A binder at this site has to cover exposed nonpolar groups while accommodating the acidic and basic side chains scattered among them, on a surface made of both helices and loops. The target is an HNH nuclease domain-containing protein from Actinomycetota, possibly a single domain of it, and the binder is a 124-residue nanobody.

Target sequence: MTTAGPRRAPRAERLRLAVERDGARCVWCGRAFGPLVPPTRDHLVPRVKGGPSWLENEVPACRRCNAERGHRGVVEWLEECGRRGWDPDAGAVERALDALEEAIAERGGQRRARAYVASQQRRLRR

Starting nanobody: QVQLQESGGGLVQAGGSLRLSCTTSGRTLGIYSMSWFRQAPGEEREFVGAIRLSAGSTYYADSVKGRFTISRDNAKNTFYLQMNSLKTEDTAVYYCAAGLSGFDFSSPGAVRYWGQGTQVTVSS

Predicted starting complex, target first:
């Protein structure tokens, strides 16, 4: 197993970095992470929609929210989190979309993910 | 975009009360907290208090706890700051603020949208 910079770090290190970046709460429901609520990495752009396995495409989320979101769009899921009375961090999500856009521009490729990010950014700022 | 408009500022004697209002308009997707900040001349903006929009929980700076109360009227898209037992030290421009997080709302850097401010002057 080869460990490189933050972009290619092992899953555990990427999770630590995501929590350091976004805080020790689930970005979707707002619950603090702990022994009963362990963090996971949730893909902003789902893999089936062309999302890369990059730190920039990963946000800290609890297992429940990661599973319940499924393949839903970012804005669609944020709206659902609001309807449920949760405390999502839309700022962290917006910053993550911006960082992913920048990473795609820097690294090239990722045509589907680029289109997805632009669509979600437009909807979030709408 | 979200627009915030404060009202209710003015001159009041120490010990008195004022109620500030903040009316929101425009699209509120992604707003999860509303806050009040204040700024006295020559000072940085200071957190006064906030309300989390999901649960309605309120939070206050120690300097105003017990004297100020935040509430909301969803039908009017309006948030209130009820200020009781006012002191001369409360003199400042008061700003309504909207944030994109229900937890990161107490620093000016966490604020996405600011109102224009309303002056509160407390005389002795």

Every structure and binding effect described here is computed rather than measured. Numbering runs sequentially along each chain, not by an antibody scheme. Each step mutates the template, meaning the best design so far.

The first step makes I31→L in CDR1 and L100→F in CDR3, and the predicted interface is less stable. I31 has no steady contact, whereas L100 lies against target A90 and G91 and forms backbone hydrogen bonds with both. The variant cannot be placed reliably, and neither mutation can be blamed alone.

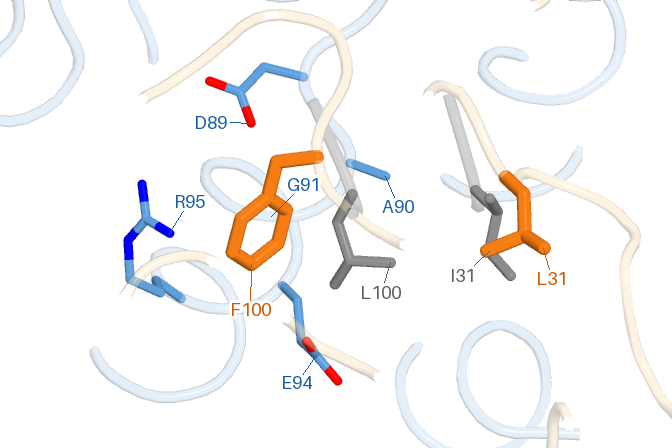
L100→F and I31→L laid onto the earlier pose near target A90, G91 and E94, with old side chains gray, new ones orange and target residues blue. Dashes in these pictures mark polar contacts in a single prediction; a bond that most other predictions lack is treated as absent in the text.

After R27→K in CDR1, predicted binding is weaker. The arginine hydrogen-bonds to the backbone of target R123 and R126. Lysine keeps the charge but yields no dependable pose, suggesting that charge alone is insufficient here.

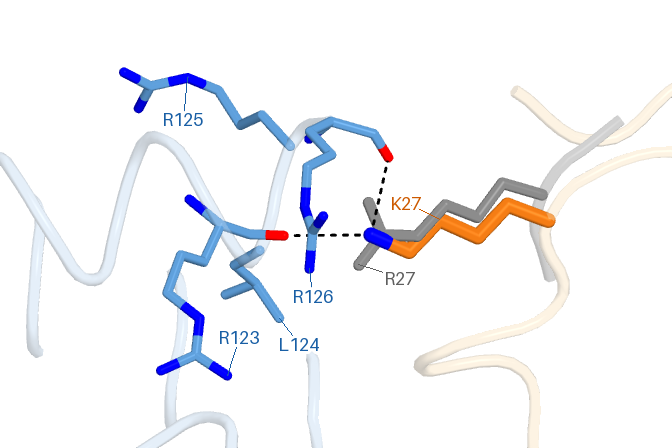
R27→K beside target R123 through R126.

The G30→F variant is predicted to bind better. The binder's glycine only grazes target A90, while phenylalanine reaches from CDR1 to V75, L78, E79 and L124 on the target's helices. Burying this largely nonpolar patch probably explains the gain, and F30 enters the template.

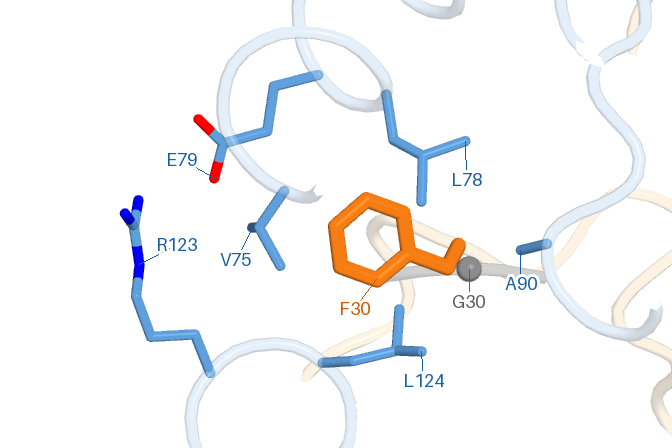
G30→F among target V75, L78, E79 and L124.

If R27→E and F103→E are introduced, the computed verdict is severe impairment. In the template, R27 now forms a salt bridge with target E79, and F103 in CDR3 rests on target R25, G30 and D87. Both new carboxylates could face acidic neighbors, although no reliable pose confirms that repulsion.

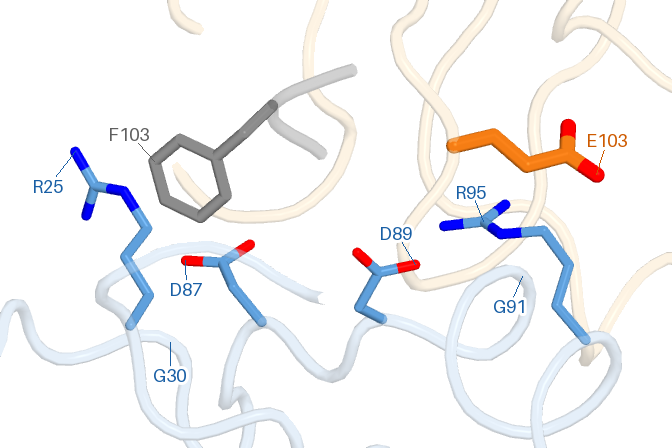
F103→E laid onto the earlier pose near target R25, D87 and D89.

Together, L100→Q, S101→F, F103→D and R112→W are expected to strongly disfavor complex formation. They replace two hydrophobic CDR3 side chains, enlarge a serine that brushes target P88 and D89, and remove the arginine paired with target E94. The variant has no settled pose, and the individual costs cannot be separated.

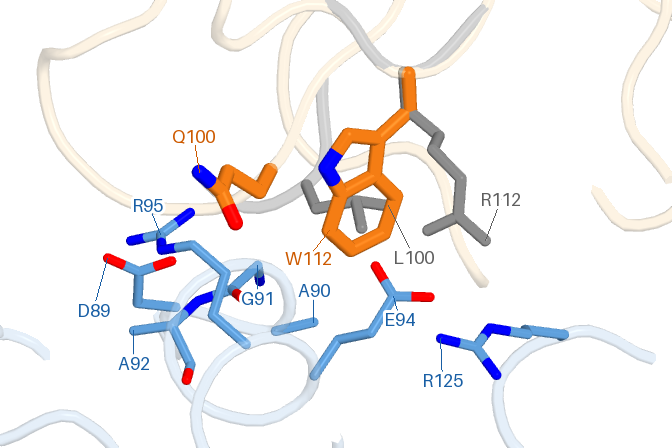
R112→W and L100→Q laid onto the earlier pose near target A90, G91, E94 and R125.

With Y32→M and F103→L, the modelled interface is less stable. Methionine still touches target P88, and leucine keeps the phenylalanine's partners, but binder L100 loses its backbone hydrogen bond to target G91. The changed side chains may seat the loops a little differently.

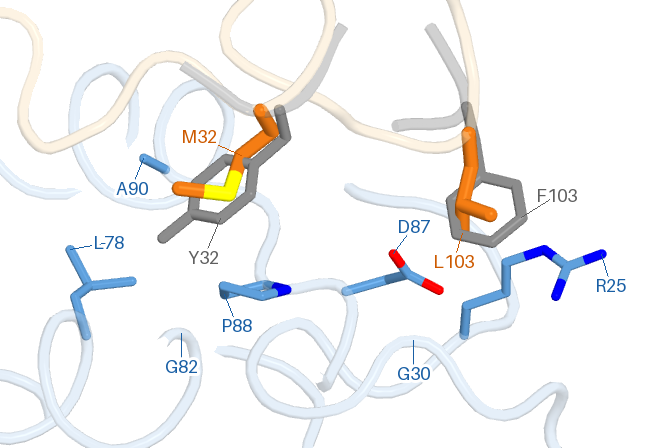
F103→L and Y32→M with target R25, G30, D87 and P88.

Predicted binding after R27→Q and F103→Y is about the same, so the template stays. Tyrosine keeps the ring's contacts with target R25, G30 and D87. Glutamine gives up the salt bridge to target E79 and only skims R126, so the arginine's polar contacts appear dispensable, unless the tyrosine compensates.

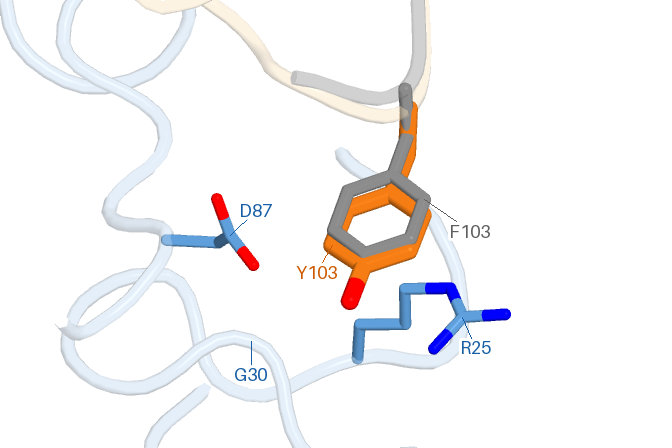
F103→Y against target R25, G30 and D87.

The F30→V variant is expected to bind worse. Its placement is uncertain, but valine, though hydrophobic, is probably too short to span target V75, L78, E79 and L124 as the ring does.

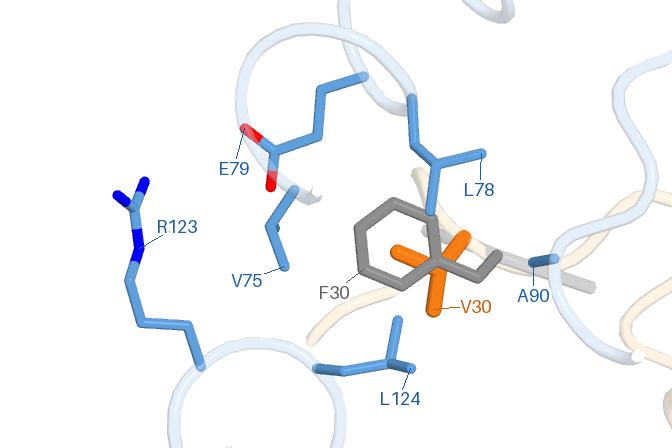
F30→V near target V75, L78, E79 and L124.

For R27→D, the computed verdict is a large impairment. The salt bridge to target E79 is no longer possible, and no credible pose emerges. Since neutral glutamine is tolerated alongside F103→Y, placing a negative charge near E79 seems more costly than simply losing the positive one.

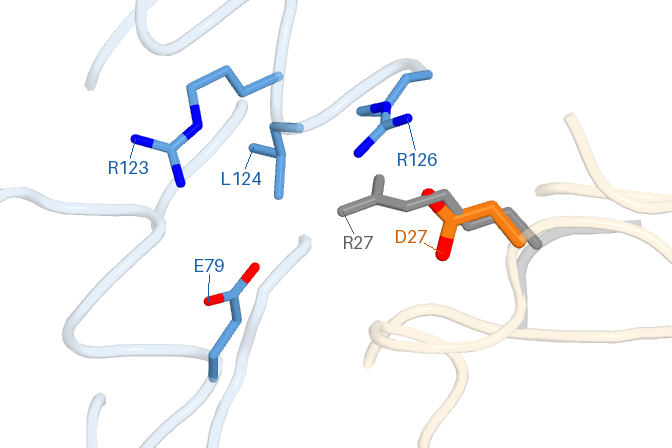
R27→D near target E79, R123 and R126.

Combining R27→W, F30→W, S54→Y and S101→M is predicted to strongly disfavor the complex. These bulky replacements affect contacts with target E79 and R126, the nonpolar patch, and the hydrogen bond from binder S54 to target D87. Crowding is plausible, but there is no trustworthy pose to locate it.

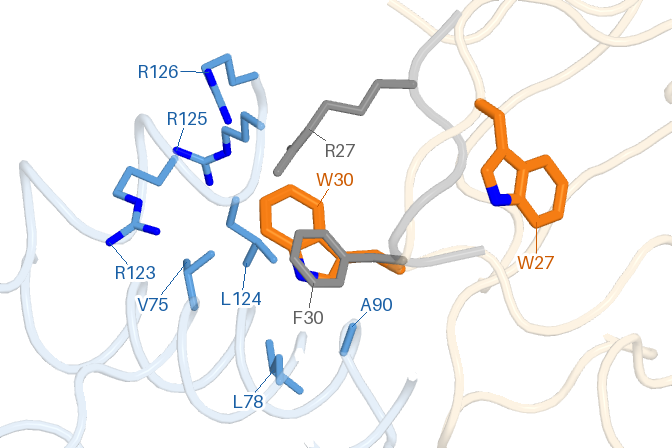
F30→W and R27→W laid onto the earlier pose near target V75, L78, L124 and R126.

With just R27→W and S54→Y, the modelled interface is far less stable. The binder cannot be positioned even with F30 intact. Tyrosine may not fit where the small CDR2 serine bonds to target D87, though the tryptophan could equally be responsible.

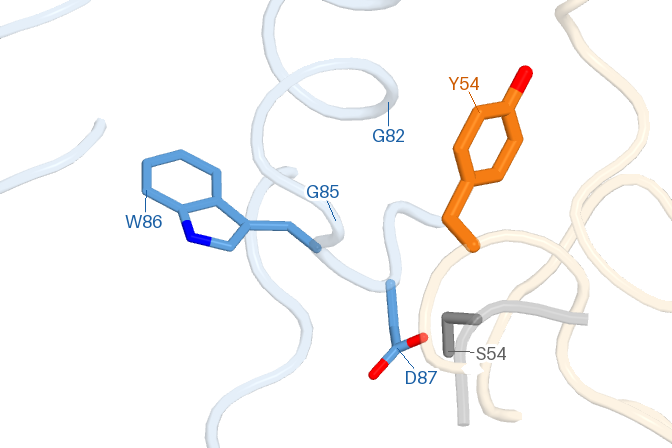
S54→Y near target G82, G85, W86 and D87.

After F30→S, predicted binding is much weaker. No clear pose remains, and a small polar side chain offers little to target V75, L78 and L124. The order of phenylalanine, then valine, then serine suggests that both reach and nonpolar surface matter.

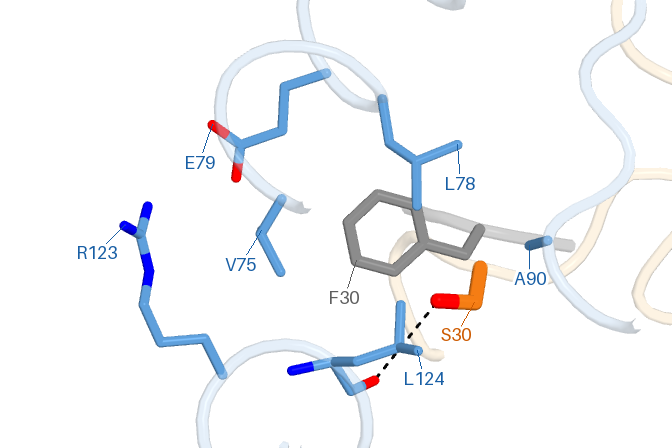
F30→S near target V75, L78, E79 and L124.

The F103→K variant binds better in the prediction. Lysine trades the ring's packing for a salt bridge with target D89 and a hydrogen bond to the backbone of target D22, while binder S101 settles against D89. A flexible cation plausibly suits this acidic loop, and K103 is carried forward.

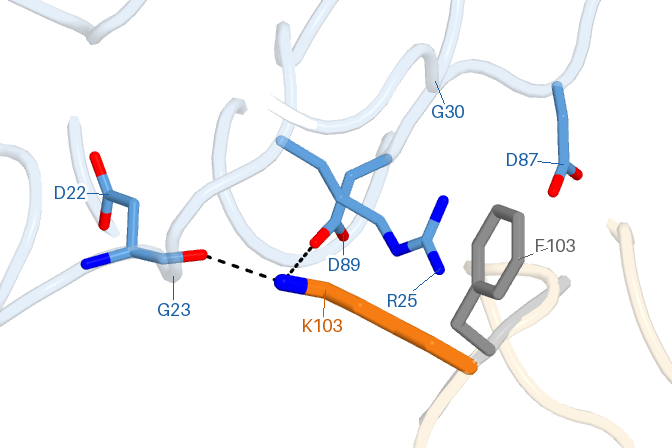
F103→K with target D22, R25, D87 and D89.

If F30→L and L100→W are introduced, the computed verdict is impairment. Leucine keeps target L78 and E79 but loses V75, A90 and L124. Tryptophan reaches target E94 and L124 but drops the backbone bond to G91. Binder Y32 gains a hydrogen bond to the target L78 backbone, while K103 loses both polar contacts. The additions apparently do not repay the losses.

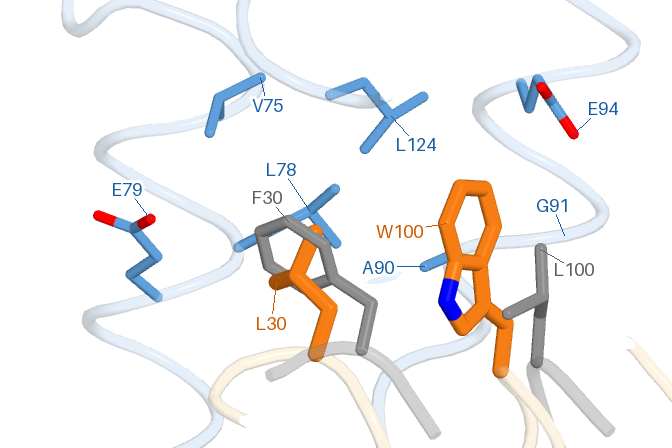
L100→W and F30→L with target L78, A90, G91, E94 and L124.

Y32→F with A55→D is expected to favor complex formation, and both join the template. Without its hydroxyl, the ring touches target G82 and A90 as well as P88, while D55 has no steady partner. Binder F30, S101 and K103 lose contacts with target A90, D89 and D22, respectively, so the contacts do not clearly explain the gain.

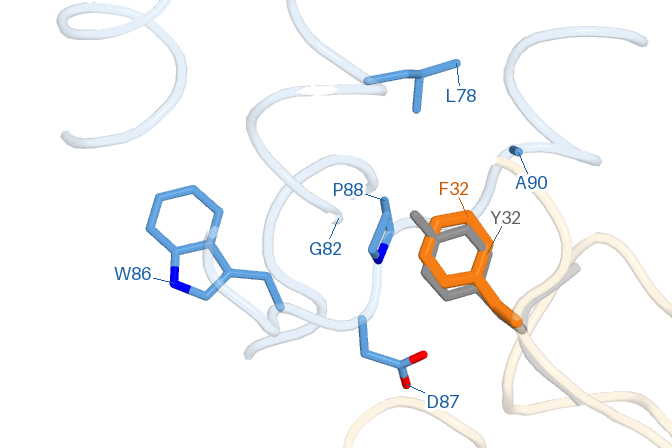
Y32→F among target G82, P88 and A90.

After L100→F alone, the predicted interface is less stable. Phenylalanine retains the backbone bonds to target A90 and G91 and adds packing against E94 and L124. These contacts do not account for the loss, a reminder that touching more residues need not mean fitting better.

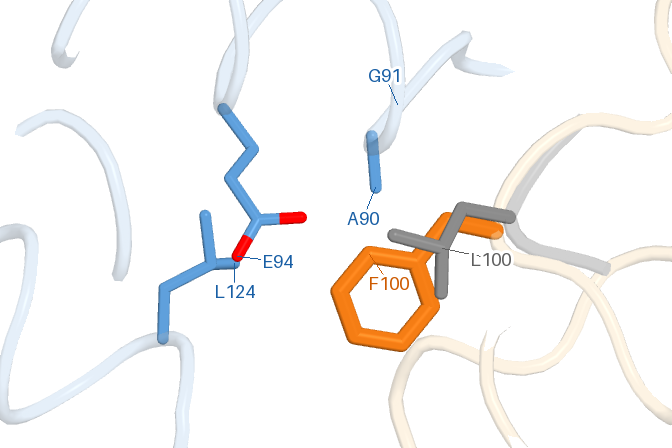
L100→F beside target A90, G91, E94 and L124.

After R27→Y, L29→N, F32→Y and K103→F, predicted binding is stronger, and this variant becomes the template. Y27 leans on target R126 without the salt bridge to E79, and N29 largely withdraws from E79. The restored Y32 touches only target P88, and F103 covers target R25 and D87, where lysine had come to touch only R25. Binder S54 now hydrogen-bonds to target D87, while F30 and R112 gain packing on target A90 and E94, respectively. Better overall seating is plausible, but no single mutation earns the credit.

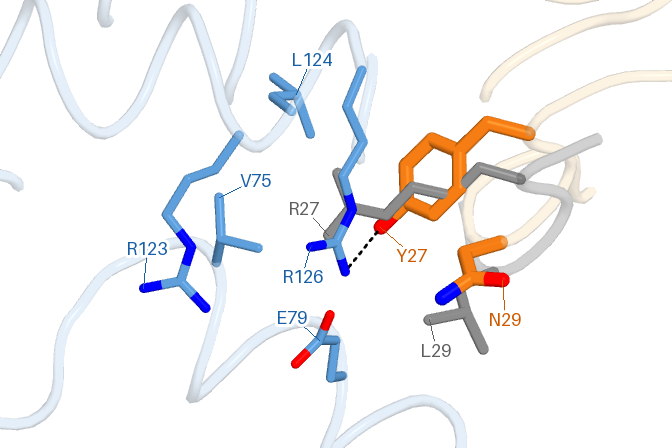
R27→Y and L29→N near target E79, R123 and R126.

The variant with N29→R, Y32→L, S54→R and R112→A is predicted to bind far worse. It removes the ring on target P88, the hydroxyl bonded to D87 and the charge paired with E94. With no reliable pose, the damage cannot be apportioned.

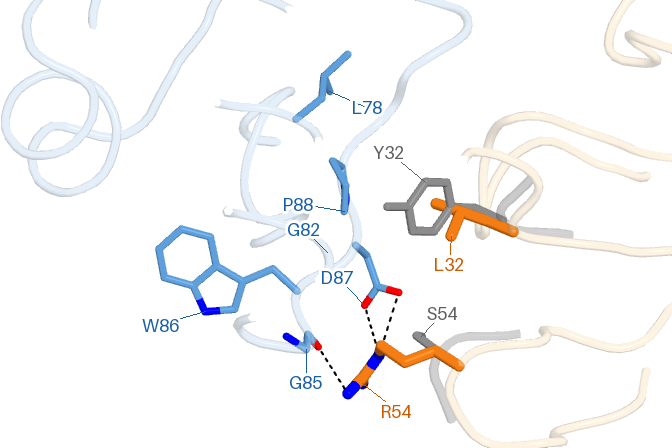
S54→R and Y32→L near target G82, W86, D87 and P88.

The best design overall carries R27→Y, L29→N, G30→F and A55→D. It is predicted to bind far better than the start, with a confidently modelled interface.

Final nanobody: QVQLQESGGGLVQAGGSLRLSCTTSGYTNFIYSMSWFRQAPGEEREFVGAIRLSDGSTYYADSVKGRFTISRDNAKNTFYLQMNSLKTEDTAVYYCAAGLSGFDFSSPGAVRYWGQGTQVTVSS

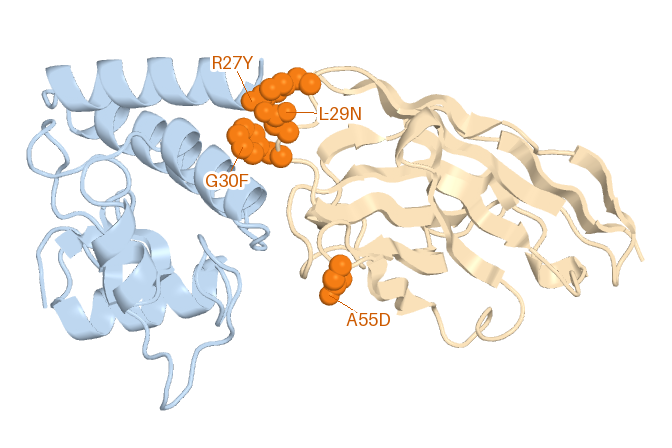
The whole final complex, with the target pale blue, the binder pale orange and side chains that differ from the start as orange spheres.

The predictions favor, most clearly, phenylalanine at binder position 30, covering target V75, L78, E79, A90 and L124. They prefer leucine to an aromatic ring at position 100, whose backbone bonds to target A90 and G91. The best design also keeps a small hydrogen-bonding S54 at target D87, a basic R112 at target E94, and backbone bonds from framework Q1 to target R125 and R126, although none of these is tested alone.

Position 32 fares best with an aromatic ring against target P88. Position 103 accepts either a ring on target R25 and D87 or a lysine that can reach D89, and position 27 accepts arginine or, in the combinations tried, tyrosine or glutamine beside target R126. The predictions argue against smaller side chains at 30 and aspartate or lysine at 27. With less certainty, because the mutations come in groups, they also disfavor glutamate or tryptophan at 27, acids at 103 and bulky residues at 54.